# Substitutions in a minibinder for corrinoid adenosyltransferase

The target is a bacterial corrinoid adenosyltransferase.

Target sequence: MRITRVYTKQGDDGKTQLVDGSRVYKDNSRVCAYGDVDELNSFIGYLRSLINNDEINEKLKIIQNDLFIIGADLATPMSFEKALRLSDEKIKQIENWIDEYNNKLEPLRDFILPYGSKEISLCHICRTICRRTERNVVKLMKEEEINKNVLIYLNRLSDFFFVLARYISKINNIKEEFVSWK

Starting binder sequence: MSLEERLEIIAILADIGYRDQSKFLLLSEADRNGVPPRLIKFIAEALDEDPEEAAAIVRRYVERHQ

Predicted starting complex, target first:
């Protein structure tokens, strides 16, 4: 009886396969971009495990589904006619959620430390991962045509995590800590 | 801290990775100083590409309307 291995040796040479069948190094801009999306989505899952507010969790679940669409979009060259593409309606949805929360907040008066609770800190981690993901999408965009909605969505999503962190501070009565310039 | 000093810090930190905080803070500074909503949108767009210009728009508006 032969034991079937749960691993393969494909990828041991530092390469992976794209949707079009070509093999590229694992640090290829396209691979890095959707790899960062996967990391971001995983950290959002962690954030959801800490949040007990159903309204916030439902938004985060929708974002996780959008990130699957974004991953597939980024993995599929624009030359492919039948591909899953992120629609601009998803951008409008994020913008509406930013406004929803921001309208309940006092205007920001100075820079704040990314701290307050496990949920708040993890929002800021998601924010910074989102910004790194955006940078890798820009690198890809300089090399190949992409769906611009992906870049716009990621730009808004980092704003969403910032506003969400402030909103969680408000509803949990956690005082924000300002940067000391002296 | 003066408005000028705050605007300078906002622009610097937007360039080095604090764009999201810088954006919300610059827009709050602009609103507090009476910058009209149409110009606020333009400032937000400028911040993504040229933080120094975004801060300068606020500075010039405040100077003109002192």
């Amino acid at each position: 009886m032969r034991i079937t291995r749960v691993y393969t040796k494909q990828g041991d040479d530092g390469k992976t396969q794209l949707v079009d069948g070509s093999r590229v190094y694992k640090d290829n801009s396209r691979v890095c971009a959707y790899g960062d999306v996967d990391e971001l989505n995983s950290f959002i899952g962690y954030l959801r495990s800490l949040i007990n507010n159903d309204e916030i969790n439902e938004k985060l679940k929708i974002i996780q589904n959008d990130l699957f669409i974004i991953g597939a979009d980024l993995a599929t060259p624009m030359s492919f006619e039948k591909a899953l593409r992120l629609s601009d309606e998803k951008i409008k949805q994020i913008e509406n959620w930013i406004d929803e929360y921001n309208n309940k907040l006092e205007p920001l008066r100075d820079f704040i430390l990314p701290y307050g609770s496990k949920e708040i800190s993890l929002c800021h981690i998601c924010r910074t991962i989102c910004r790194r993901t955006e940078r890798n999408v820009v690198k890809l965009m300089k090399e190949e045509e992409i769906n611009k909605n992906v870049l716009i969505y990621l730009n808004r999503l980092s704003d969403f995590f910032f506003v969400l962190a402030r909103y969680i501070s408000k509803i949990n009565n956690i005082k924000e800590e300002f940067v000391s310039w002296k | 801290m003066s408005l000028e000093e705050r605007l300078e810090i906002i622009a610097i930190l937007a360039d080095i990775g604090y764009r999201d905080q810088s954006k919300f803070l610059l827009l709050s500074e602009a609103d507090r100083n009476g910058v009209p909503p149409r110009l606020i949108k333009f400032i937000a767009e400028a911040l993504d590409e040229d933080p120094e210009e975004a801060a300068a728009i606020v500075r010039r508006y405040v100077e003109r309307h002192q």

All structures and binding effects here are computed predictions, not measurements.

## S to D at position 28

Changing the binder's S to D at position 28 gives a predicted improvement on the starting design, which has no reliable placement on the target. The new aspartate, in helix 2, rests against target P107 and hydrogen bonds to the backbone of L108. A carboxylate is a good hydrogen bond acceptor and may help anchor the helix to this loop. This mutant becomes the template, the best design so far, on which further substitutions are made.

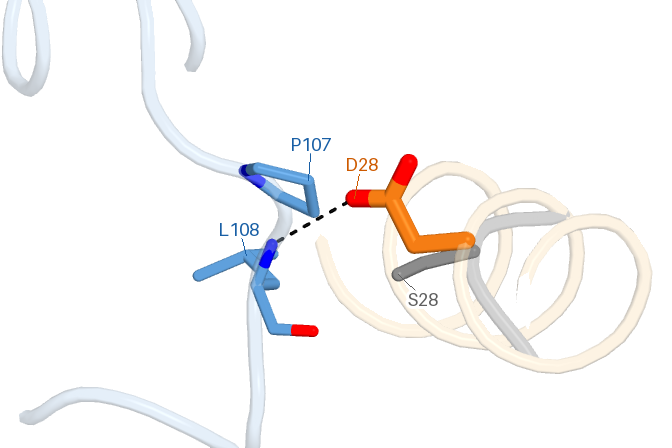
S to D at position 28 beside target P107 and L108, with the old side chain gray, the new one orange and target residues blue. Dashes in these pictures mark polar contacts in a single prediction; the text follows the consensus of the predictions, so the two can differ.

## Q to P at position 21

With Q to P at position 21, the modelled complex weakens sharply. The template's Q21, in helix 2, contacts target F111, I112 and F162 and hydrogen bonds to the I112 backbone. Proline cannot make that bond and also restricts the binder's backbone. Either could explain why no convincing binding mode remains.

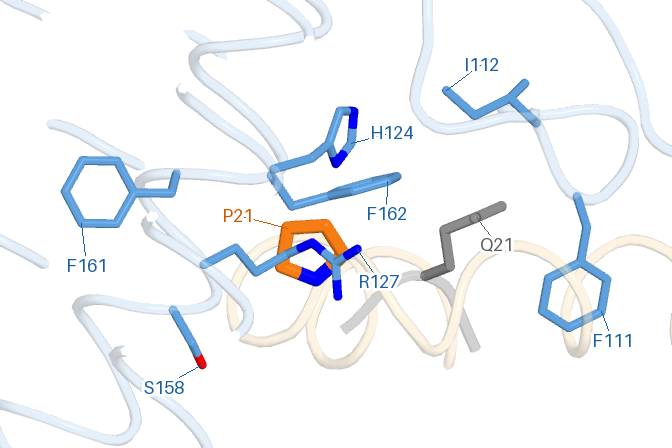
Q to P at position 21, laid onto the template's pose near target F111, I112 and F162.

## F to Y at position 24

The mutant with F to Y at position 24 is predicted to bind less strongly. Binder F24, in helix 2, nestles among target I98, N102, D159 and F162. Tyrosine adds only a hydroxyl, yet the binder's placement becomes uncertain, suggesting that this partly hydrophobic site lacks room or a partner for it.

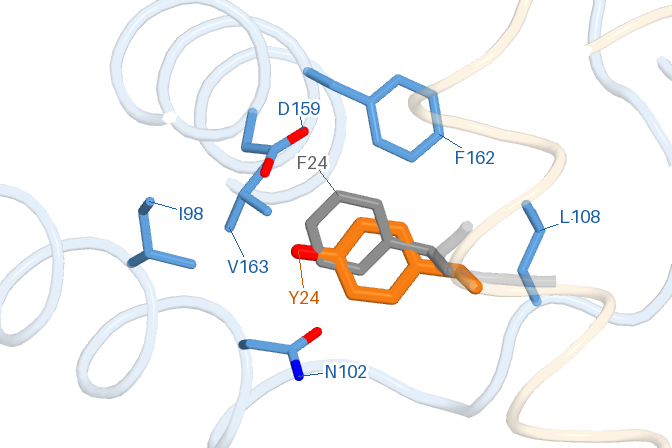
F to Y at position 24 among target I98, N102, D159 and F162.

## F to L at position 24

F to L at position 24 is a large predicted regression from the template, with no dependable pose. Leucine is hydrophobic but smaller, and probably cannot cover the surface from target I98 to F162 as the flat ring does. The template keeps F24.

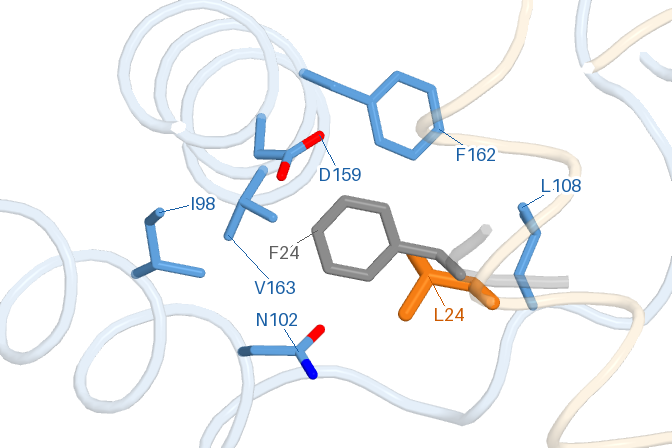
F to L at position 24 among target I98, N102, F162 and V163.

## I to R at position 9, Q to P at position 21

Owing to I to R at position 9 and Q to P at position 21, the predicted complex weakens greatly. In the template, I9 in helix 1 touches target W181, while Q21 bonds to the target's I112 backbone. The mutant cannot be placed reliably, so arginine evidently does not compensate for the proline.

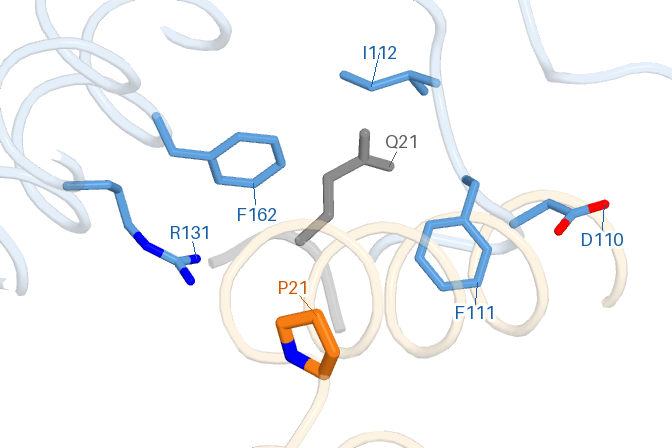
Q to P at position 21 in the double mutant, laid onto the template's pose near target F111, I112 and F162.

## I to R at position 9, D to S at position 20

The mutant with I to R at position 9 and D to S at position 20 is expected to bind more strongly, and becomes the template. Binder R9 lies against target W181, as isoleucine did.

In helix 2, binder D20 had a salt bridge to target R127 and a hydrogen bond to S158, but sat near the target's negatively charged D159. Serine gives up those bonds, hydrogen bonds to D159 and stays against F162. Trading repulsion for a hydrogen bond plausibly helps, though this comparison cannot separate the two substitutions.

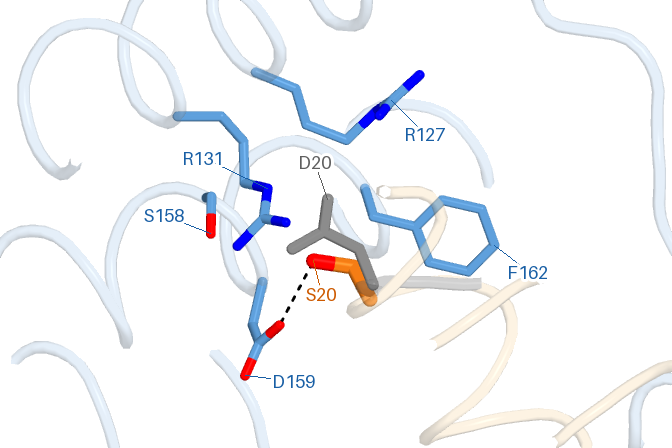
D to S at position 20 near target R127, S158, D159 and F162.

## Q to P at position 21, alongside R9 and S20

Q to P at position 21 is now a predicted improvement on the template, and is carried forward. Proline loses the bond to target I112 but sits against F111, R127 and F162, while binder K23 gains contact with target D159.

This mutant differs from the earlier one carrying R9 and P21 only at position 20, so serine there is what makes proline acceptable. Perhaps removing the aspartate lets helix 2 settle where the rigid ring fits.

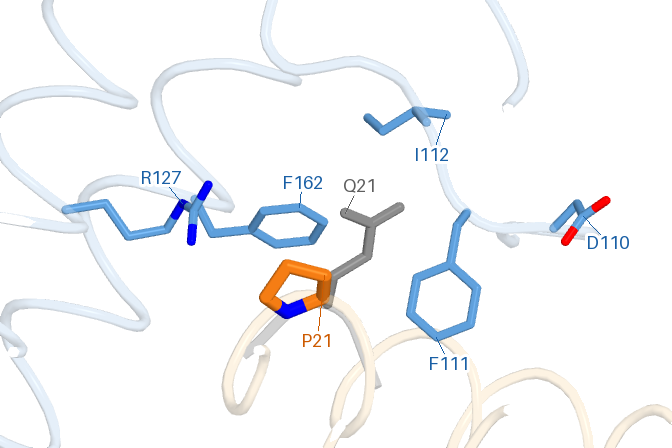
Q to P at position 21 near target F111, I112, R127 and F162.

## P to M at position 21

With P to M at position 21, the computed complex weakens, so P21 stays. Methionine reaches target I112 in place of R127 and still touches F111 and F162. Elsewhere, binder G17 loses its backbone hydrogen bond to target R131, and binder R19 loses contact with target N155. The longer, flexible residue may shift the neighboring backbone.

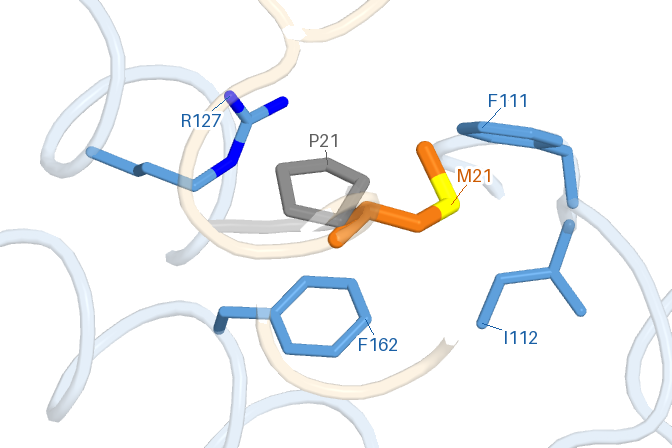
P to M at position 21 near target F111, I112, R127 and F162.

## R to N at position 9, L to A at position 13, D to K at position 28

The mutant combining R to N at position 9, L to A at position 13 and D to K at position 28 is predicted to bind far less strongly, and has no trustworthy pose. Shorter side chains at 9 and 13 probably cover less of the target's F111 and W181 patch. Lysine cannot accept a hydrogen bond from the target's L108 backbone, and may be repelled by nearby R109. Any of these could contribute.

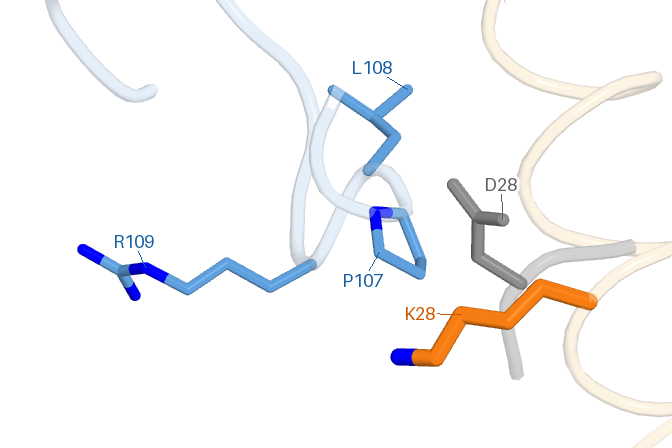
D to K at position 28 beside target P107, L108 and R109.

## S to N at position 20, S to P at position 22, L to I at position 25

Together, S to N at position 20, S to P at position 22 and L to I at position 25 bring a steep predicted regression, leaving the binding mode unresolved. In the template, S20 bonds to target D159, S22 touches target F111, and L25 lies along the target loop from L108 to F111. Asparagine might crowd its site, a second proline might distort the helix, and isoleucine branches differently, but their effects cannot be separated.

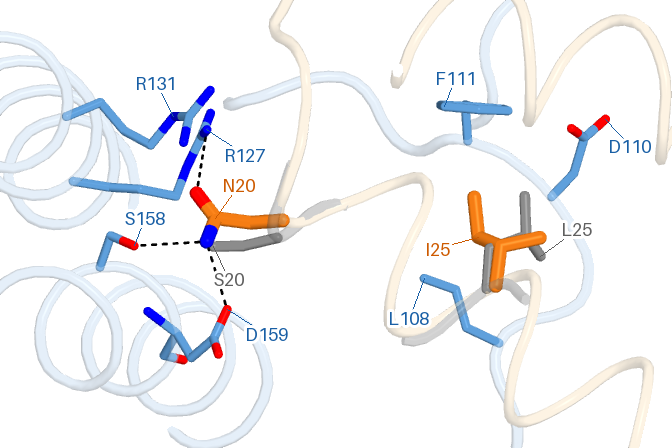
S to N at position 20 and L to I at position 25, with target L108, F111 and D159.

## L to I at position 13, F to M at position 24

Owing to L to I at position 13 and F to M at position 24, the modelled complex weakens severely and loses its well-defined pose. The template's L13 contacts target F111 and W181, and its F24 fills the site around target I98, F162 and V163. Both replacements are hydrophobic, which suggests that shape matters at one or both positions.

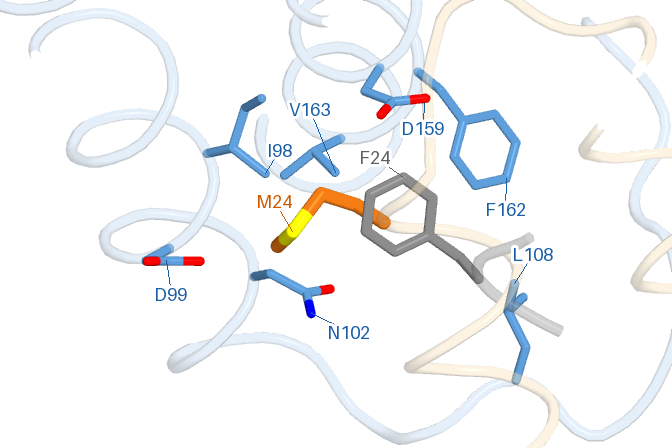
F to M at position 24, laid onto the template's pose among target I98, N102, F162 and V163.

## L to M at position 13, S to A at position 22

The mutant with L to M at position 13 and S to A at position 22 is predicted to bind more strongly, and becomes the template. The partners are unchanged: M13 meets target F111 and W181, and A22 meets target F111. Binder G17 even loses its backbone bond to target R131, so the contacts alone do not explain the gain. Flexible methionine or less polar alanine may suit the aromatic surface better.

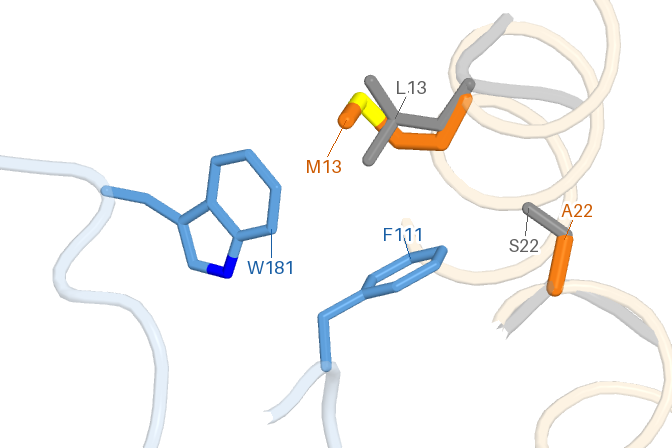
L to M at position 13 and S to A at position 22 beside target F111 and W181.

## E to D at position 4, D to R at position 31, E to R at position 45

E to D at position 4, D to R at position 31 and E to R at position 45 give a predicted improvement on the template, and all are kept. None of the old residues touches the target consistently, nor does the new D4 in helix 1. Binder R31 in helix 2 only grazes target N102, and binder R45 in helix 3 sits near the similarly charged target R156. These contacts offer no clear explanation.

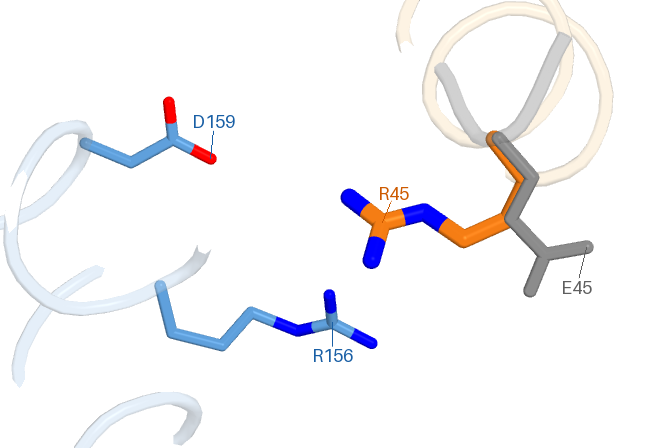
E to R at position 45 near target R156 and D159.

## R to Q at position 9, M to F at position 13, F to R at position 24

With R to Q at position 9, M to F at position 13 and F to R at position 24, the predicted complex weakens greatly. Binder Q9 and F13 both touch target F111 and W181, and binder S20 gains hydrogen bonds to target S158. However, R24 keeps only target F162 and V163, losing I98, N102 and D159. A charge in this partly hydrophobic site is a likely cause, though it is not tested alone.

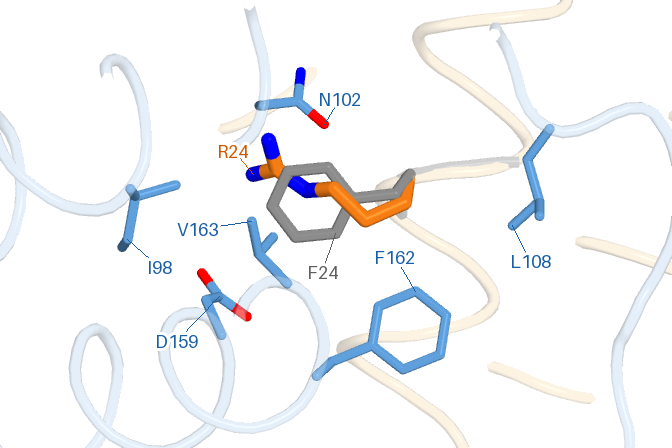
F to R at position 24 among target I98, N102, D159, F162 and V163.

## P to Q at position 21

The mutant with P to Q at position 21 is expected to bind much less strongly, so the template stands. Glutamine regains its bond to the target's I112 backbone but lacks proline's contact with R127. Binder R19 also loses contact with target N155, and binder S20 loses its bond to the target's D159 backbone. As with methionine, the neighbors suffer, suggesting that proline positions this whole stretch.

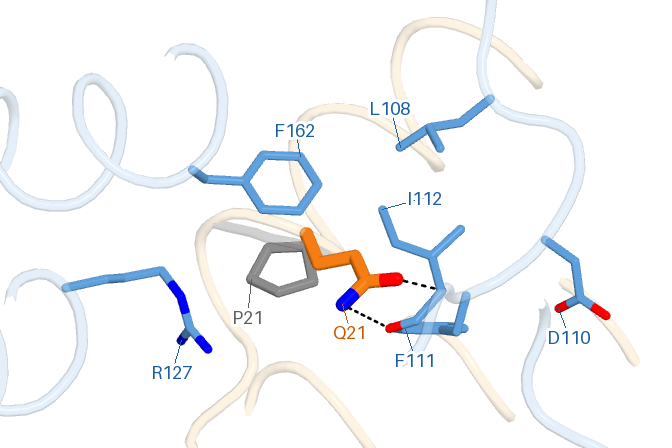
P to Q at position 21 near target F111, I112, R127 and F162.

## The final design and what the target wants

The best design is the mutant that introduced D4, R31 and R45, and it also inherits R9, M13, S20, P21, A22 and D28. It has a confidently modelled interface and is predicted to bind far better than the start.

Final sequence: MSLDERLERIAIMADIGYRSPAKFLLLDEARRNGVPPRLIKFIARALDEDPEEAAAIVRRYVERHQ

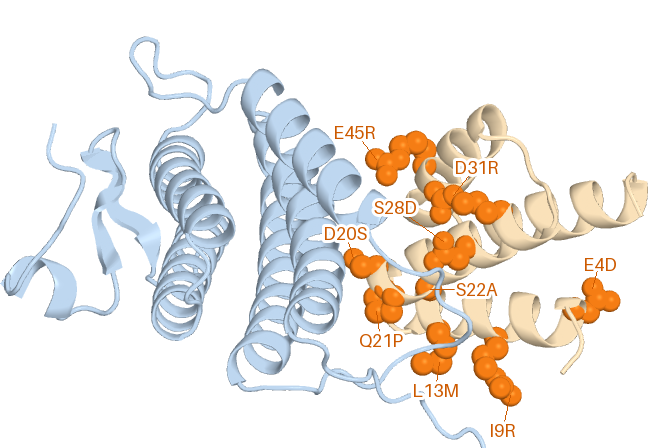
The final complex, with the target pale blue, the binder pale orange and side chains that differ from the start as orange spheres.

The predictions favor an interface carried by binder helix 2. They prefer phenylalanine at 24 against target I98, F162 and V163, a small neutral hydrogen bond donor at 20 facing target D159, and, once that serine is present, proline at 21. Binder L25 and a hydrogen bond acceptor at 28 hold the target loop from P107 to F111.

Around this core, binder R9, I10, M13 and A22 cover the target's F111 and W181 patch with largely nonpolar surfaces. Binder R19 and K23 form salt bridges to target E134 and D159, respectively.

The predictions argue against replacing F24, even conservatively, and against removing P21 once S20 is in place. They also disfavor aspartate at 20 beside that proline and, less certainly, short side chains at 9 and 13 or a positive charge at 28.